Nanobody substitutions against nitrogen regulation protein C

The target is nitrogen regulation protein C from Alcaligenaceae, possibly a single domain of it. The site is a mostly helical surface where leucines, an isoleucine and an alanine lie among charged side chains.

Target sequence: MKTNSFNKKQATEKHVKANKADEENKLTNKNRPFTMDLMTNREREIFLLIKKGLTSKECAIALDLSVRTVEVHRTNLIQKYNVKNIVELVFRINQEERIKNKHP

Starting nanobody: QVQLVESGGGLVQAGGSLRLSCVVSGSYSRPLNTGWYRQAPGKQRELVAAINVVGLERYVDSVKGRFTISKDNAKKTVYLQMNSLKPEDTADYFCNLKIGGPGDREVWGQGTQVTVSS

All structures and outcomes here are model predictions, so experiments could show different effects on binding. Numbering is sequential along each chain, without an antibody scheme.

Initially, the binder's Arg30 and Arg58 form salt bridges with target Glu58 and Asp64, respectively. Its Leu32, Val54, Leu56 and Lys98 rest against the target, while its Asn33 and Gly101 supply hydrogen bonds.

Round 1. Q: What does N52L+D104I do? A: The pair outperforms the start in silico and is kept. In CDR2, binder Asn52 only grazes target Leu49, Ala62 and Leu63, whereas leucine settles against Leu63. In CDR3, Asp104 has no stable contact, but isoleucine meets target Lys57 and Ile61. Binder Val53 also reaches target Lys52. Covering nonpolar surface probably helps, though neither substitution can be credited alone.

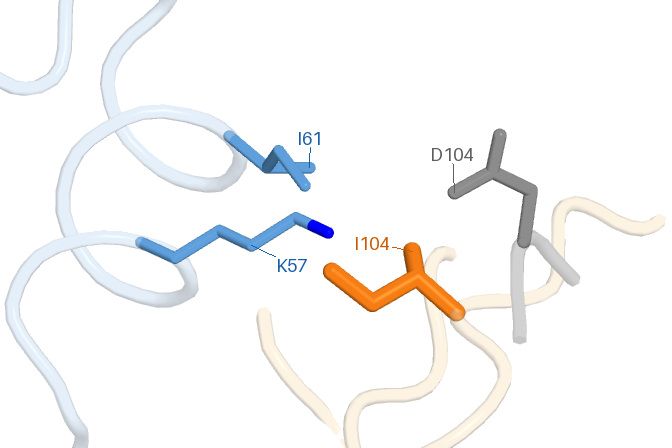
D104I near target Lys57 and Ile61, with the old side chain gray, the new one orange and target residues blue. Only one of the repeated predictions is pictured each time, with dashes for its possible hydrogen bonds; a bond that most other predictions lack is treated as absent in the text.

Round 2. Q: How does E106Q in CDR3 fare? A: It is computed to be favorable and joins the best design so far. Neither side chain holds a steady target contact, so the effect seems indirect. Target Asp64 gains a hydrogen bond from binder Tyr37 and a salt bridge from binder Lys98, perhaps helped by the removal of a negative charge. Meanwhile, binder Arg30 loses a hydrogen bond to the target Gly53 backbone, and binder Leu32 leaves target Ile61.

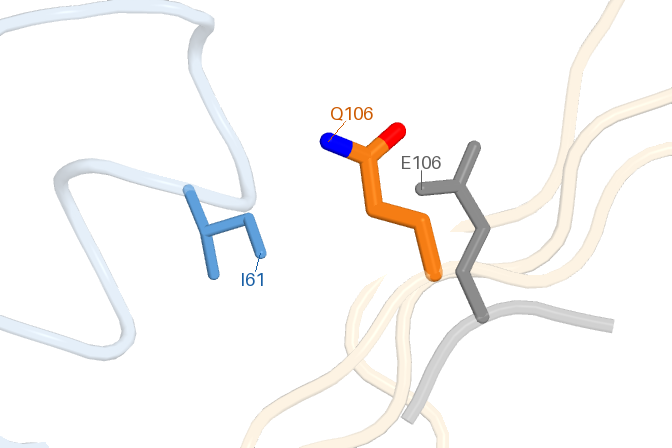
E106Q shown with target Ile61.

Round 3. Q: What happens with L52F? A: It underperforms the best design so far by a wide margin in silico. Binder Leu52 lies against target Leu63, but with phenylalanine the complex cannot be modelled reliably. The rigid ring may be too bulky for this spot.

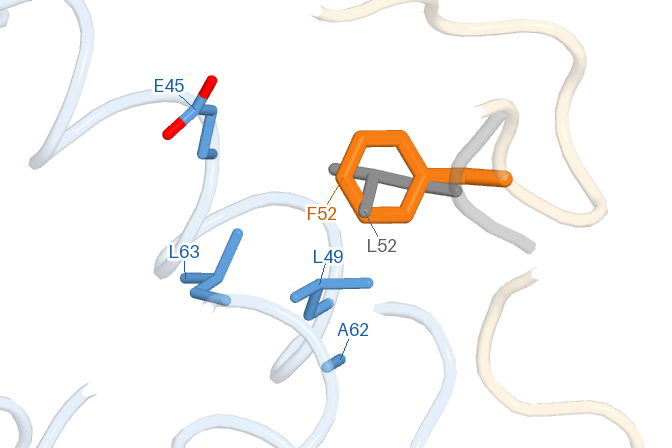
L52F laid onto the earlier design's pose, near target Glu45, Leu49, Ala62 and Leu63.

Round 4. Q: What comes of L32P+G100D? A: Together they are computed to be strongly unfavorable, and no dependable arrangement emerges. Binder Leu32 in CDR1 normally touches target Leu54 and Glu58, and binder Gly100 in CDR3 skims that same glutamate. Proline could distort its loop and aspartate could repel Glu58, but their effects cannot be separated.

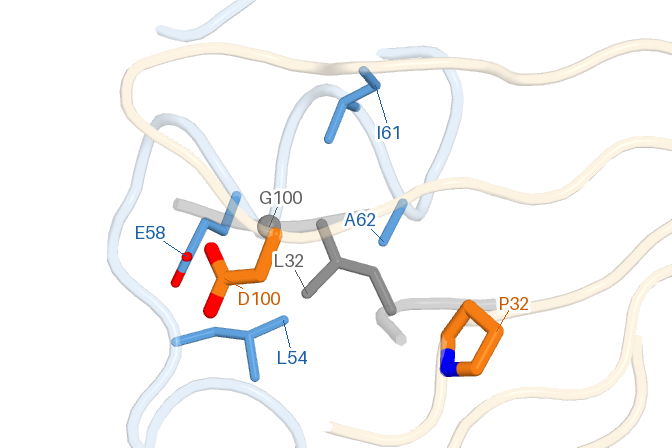
L32P+G100D laid onto the earlier design's pose, near target Leu54, Glu58, Ile61 and Ala62.

Round 5. Q: And K98M in CDR3? A: This variant greatly underperforms in silico. Binder Lys98 both leans on target Ile61 and pairs with target Asp64, while the methionine variant has no trustworthy placement. Methionine offers similar length without charge, which suggests that the salt bridge matters.

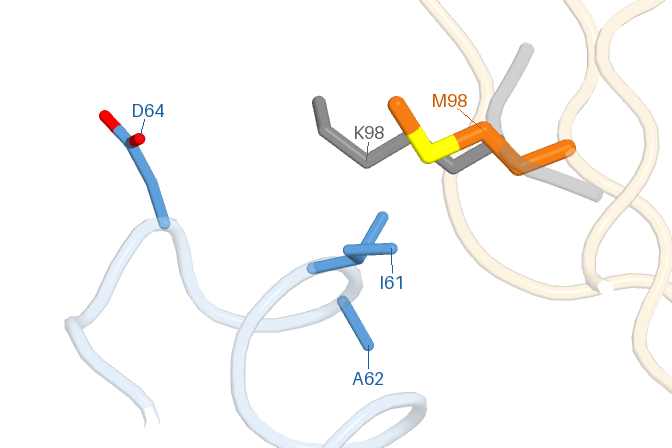
K98M with target Ile61, Ala62 and Asp64.

Round 6. Q: How does R30Y+L52N compare? A: The combination is computed to be highly unfavorable. In CDR1, binder Tyr30 touches and hydrogen-bonds to target Glu58, replacing arginine's salt bridge. Binder Asn52 only brushes target Ala62 and Leu63, giving up leucine's firmer contact, and binder Tyr37 loses its bond to target Asp64. Either substitution, or both, could be responsible.

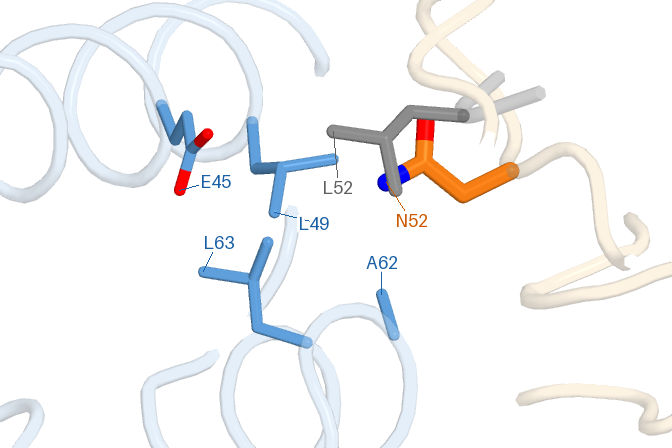
L52N with target Glu45, Leu49, Ala62 and Leu63.

Round 7. Q: What is the effect of L56F in CDR2? A: In silico, it underperforms badly. Binder Phe56 keeps leucine's contacts with target Glu45 and Leu48 and adds Arg44. However, binder Tyr37 and Lys98 both lose their bonds to target Asp64, and binder Arg58 leaves target Leu63. Accommodating the ring may disturb the rest of the interface.

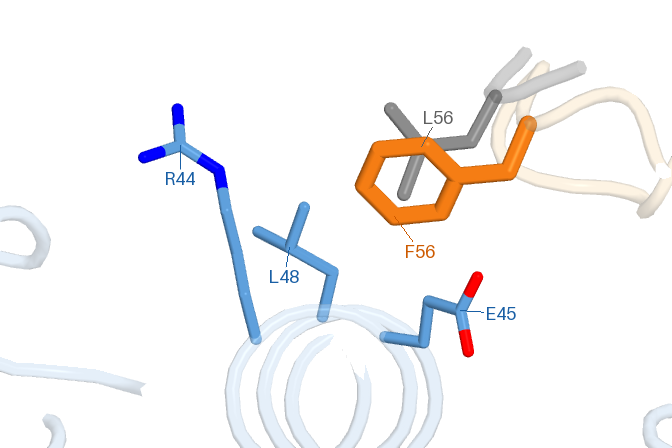
L56F with target Arg44, Glu45 and Leu48.

Round 8. Q: Where does G100N leave the design? A: The computed effect is very unfavorable. Where glycine hardly reaches the target, binder Asn100 hydrogen-bonds to target Glu58 and lies against it and Ile61. Yet binder Arg30 loses its salt bridge to Glu58 and sits near the like-charged target Lys52, and the Tyr37 bond to target Asp64 disappears. A side chain here seems to displace more useful interactions.

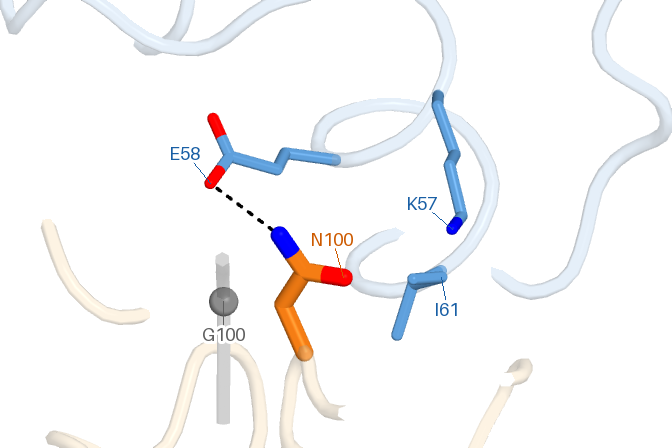
G100N with target Lys57, Glu58 and Ile61.

Round 9. Q: What about V54I in CDR2? A: It underperforms substantially in silico. Binder Ile54 touches target Leu48, Leu49 and Lys52 just as valine does, so local contacts do not explain the result. Farther away, binder Tyr37 and Lys98 let go of target Asp64, hinting that even one extra carbon changes how the nanobody sits.

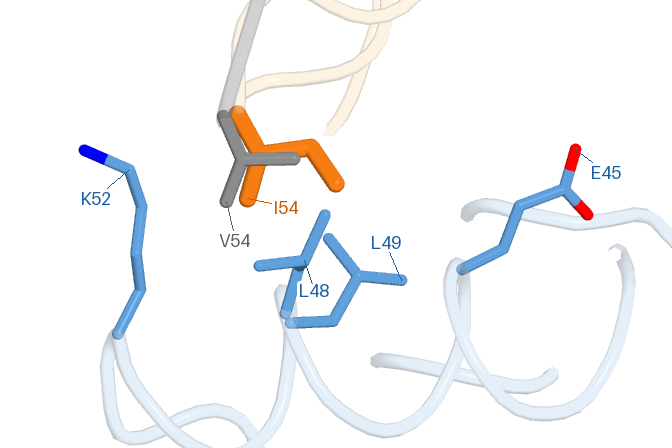
V54I with target Glu45, Leu48, Leu49 and Lys52.

Round 10. Q: What does L52Q+G100D bring? A: This pair is computed to be sharply unfavorable, and its position on the target is uncertain. A polar amide replaces the binder leucine beside target Leu63, and an acid replaces the glycine near target Glu58. Both are plausible liabilities, but neither is tested alone.

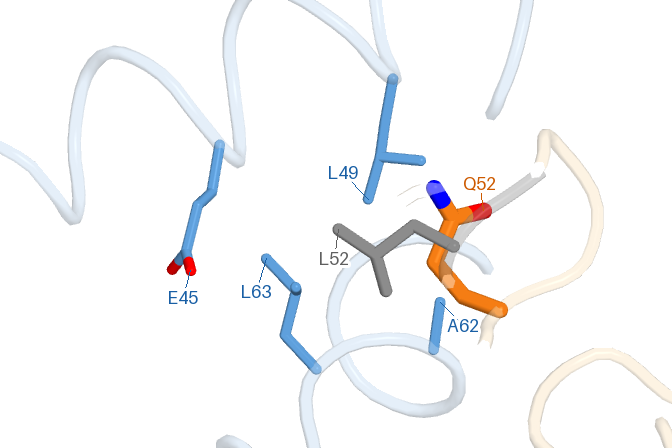
L52Q with target Glu45, Leu49, Ala62 and Leu63.

Round 11. Q: How does L32S turn out? A: The variant underperforms heavily in silico and yields no reliable complex. Small, polar serine probably cannot replace binder Leu32 against target Leu54 and Glu58. Leucine therefore seems important, which also fits the proline variant in round 4.

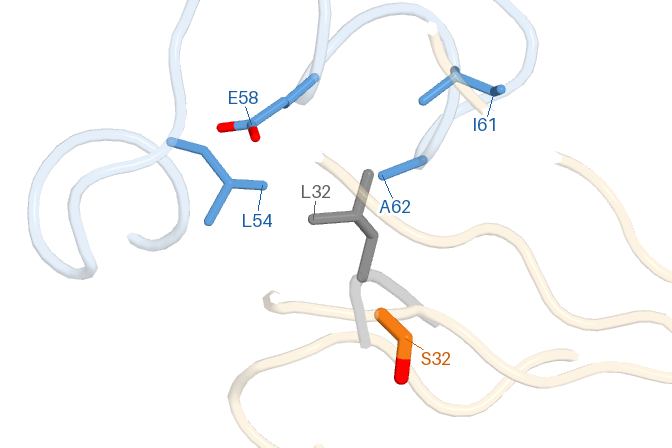
L32S laid onto the earlier design's pose, near target Leu54, Glu58, Ile61 and Ala62.

Round 12. Q: What follows from V54L? A: It is computed to be unfavorable by a large margin. The binder's new leucine keeps target Leu49 and reaches Glu45, but gives up valine's contacts with Leu48 and Lys52. Binder Tyr37 again parts from target Asp64. Taken with V54I, this suggests a space sized for valine.

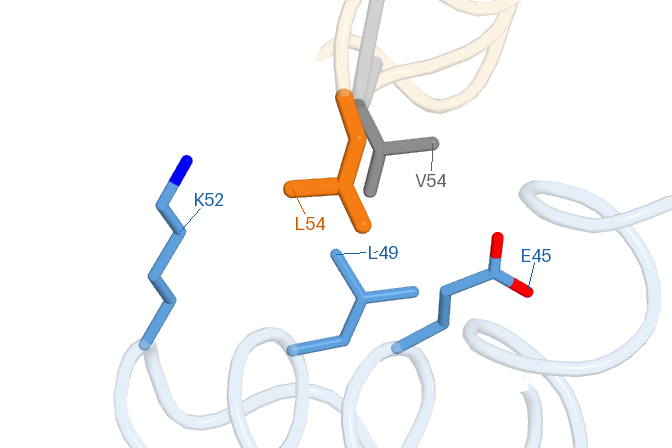
V54L with the old binder laid onto the new pose, near target Glu45, Leu49 and Lys52.

Round 13. Q: What results from N33H+L56D? A: The two greatly underperform in silico, leaving no credible docking. Binder Asn33 in CDR1 normally hydrogen-bonds to the backbone of target Ala62, and binder Leu56 rests on target Glu45 and Leu48. Histidine may crowd Ala62 and aspartate may repel Glu45, though the share of each is unknown.

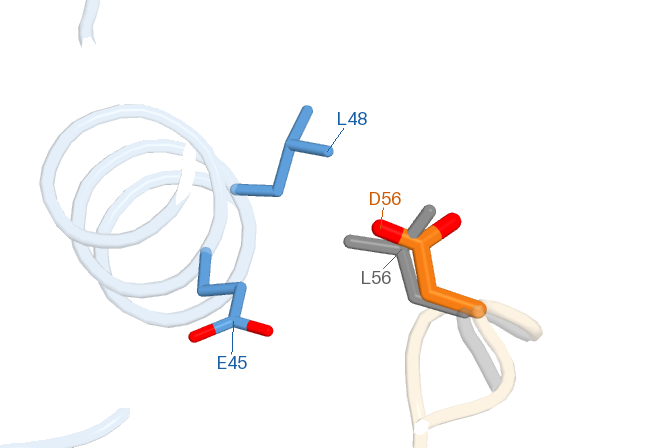
L56D laid onto the earlier design's pose, near target Glu45 and Leu48.

Round 14. Q: How does L56Y do? A: Tyrosine is computed to be strongly unfavorable. Binder Leu56 fits against target Glu45 and Leu48, whereas this variant cannot be placed with confidence. As with phenylalanine, an aromatic ring seems the wrong shape here.

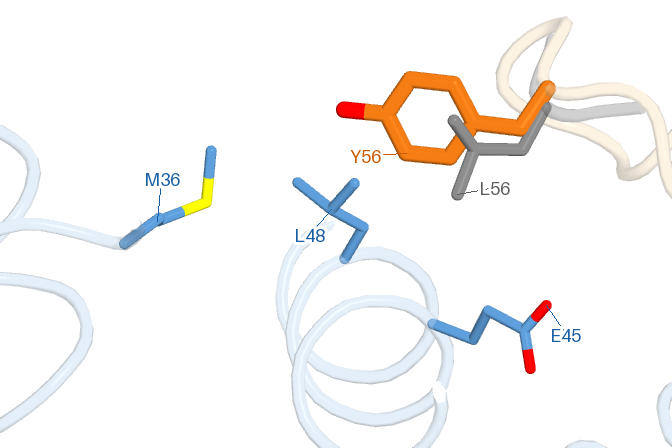
L56Y laid onto the earlier design's pose, near target Met36, Glu45 and Leu48.

Round 15. Q: And L56R? A: It underperforms in silico, though less severely than the aromatic replacements. Binder Arg56 forms a salt bridge with target Glu45, but loses leucine's contact with Leu48 and approaches the positive target Arg42. The nanobody shifts, and its Tyr37 bond to target Asp64 breaks. The new charge pair apparently cannot make up for these costs.

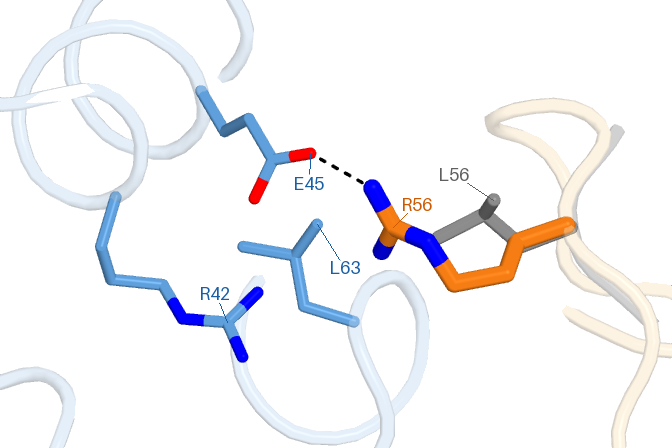
L56R with the old binder laid onto the new pose, near target Arg42, Glu45 and Leu63.

Round 16. Q: What does N33A change? A: It far outperforms the best design so far in silico and is kept. Binder Ala33 trades asparagine's hydrogen bond to the target Ala62 backbone for nonpolar contact with that residue. A small methyl group may allow a closer fit without burying a polar amide.

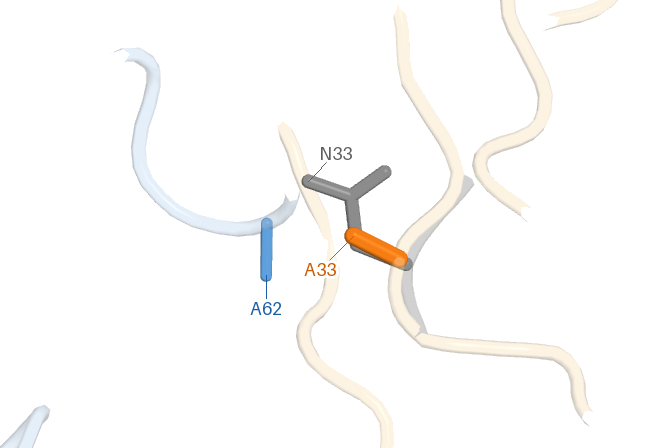
N33A with target Ala62.

The overall best design carries N33A+N52L+D104I+E106Q. It greatly outperforms the start in silico, and its interface is predicted with confidence.

Final sequence: QVQLVESGGGLVQAGGSLRLSCVVSGSYSRPLATGWYRQAPGKQRELVAAILVVGLERYVDSVKGRFTISKDNAKKTVYLQMNSLKPEDTADYFCNLKIGGPGIRQVWGQGTQVTVSS

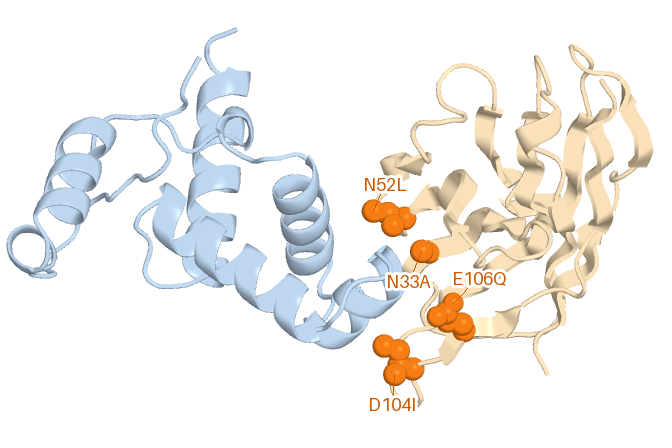
The whole final complex, with the target pale blue, the binder pale orange and side chains that differ from the start as orange spheres.

For this target, the predictions favor closely fitted aliphatic side chains. On the binder, that means Leu32 against target Leu54, Ala33 against Ala62, Leu52 against Leu49 and Leu63, Val54 against Leu48, Leu49 and Lys52, Leu56 against Glu45 and Leu48, and Ile104 against Lys57 and Ile61.

They also favor polar partners for the target's acids. Binder Arg30 and the Gly101 backbone engage target Glu58, binder Arg58 now pairs with target Glu45, and binder Lys98 and framework Tyr37 hold target Asp64. Neutral glutamine is preferred to glutamate at binder position 106, where it finally touches target Ile61.

The predictions argue against the aromatic rings tried at binder positions 52 and 56, arginine at 56, enlarging Val54 or Gly100, shrinking Leu32 and neutralizing Lys98. They especially discourage gaining a local contact at the expense of target Asp64, whose bond to binder Tyr37 is lost in every rejected variant that can be placed reliably.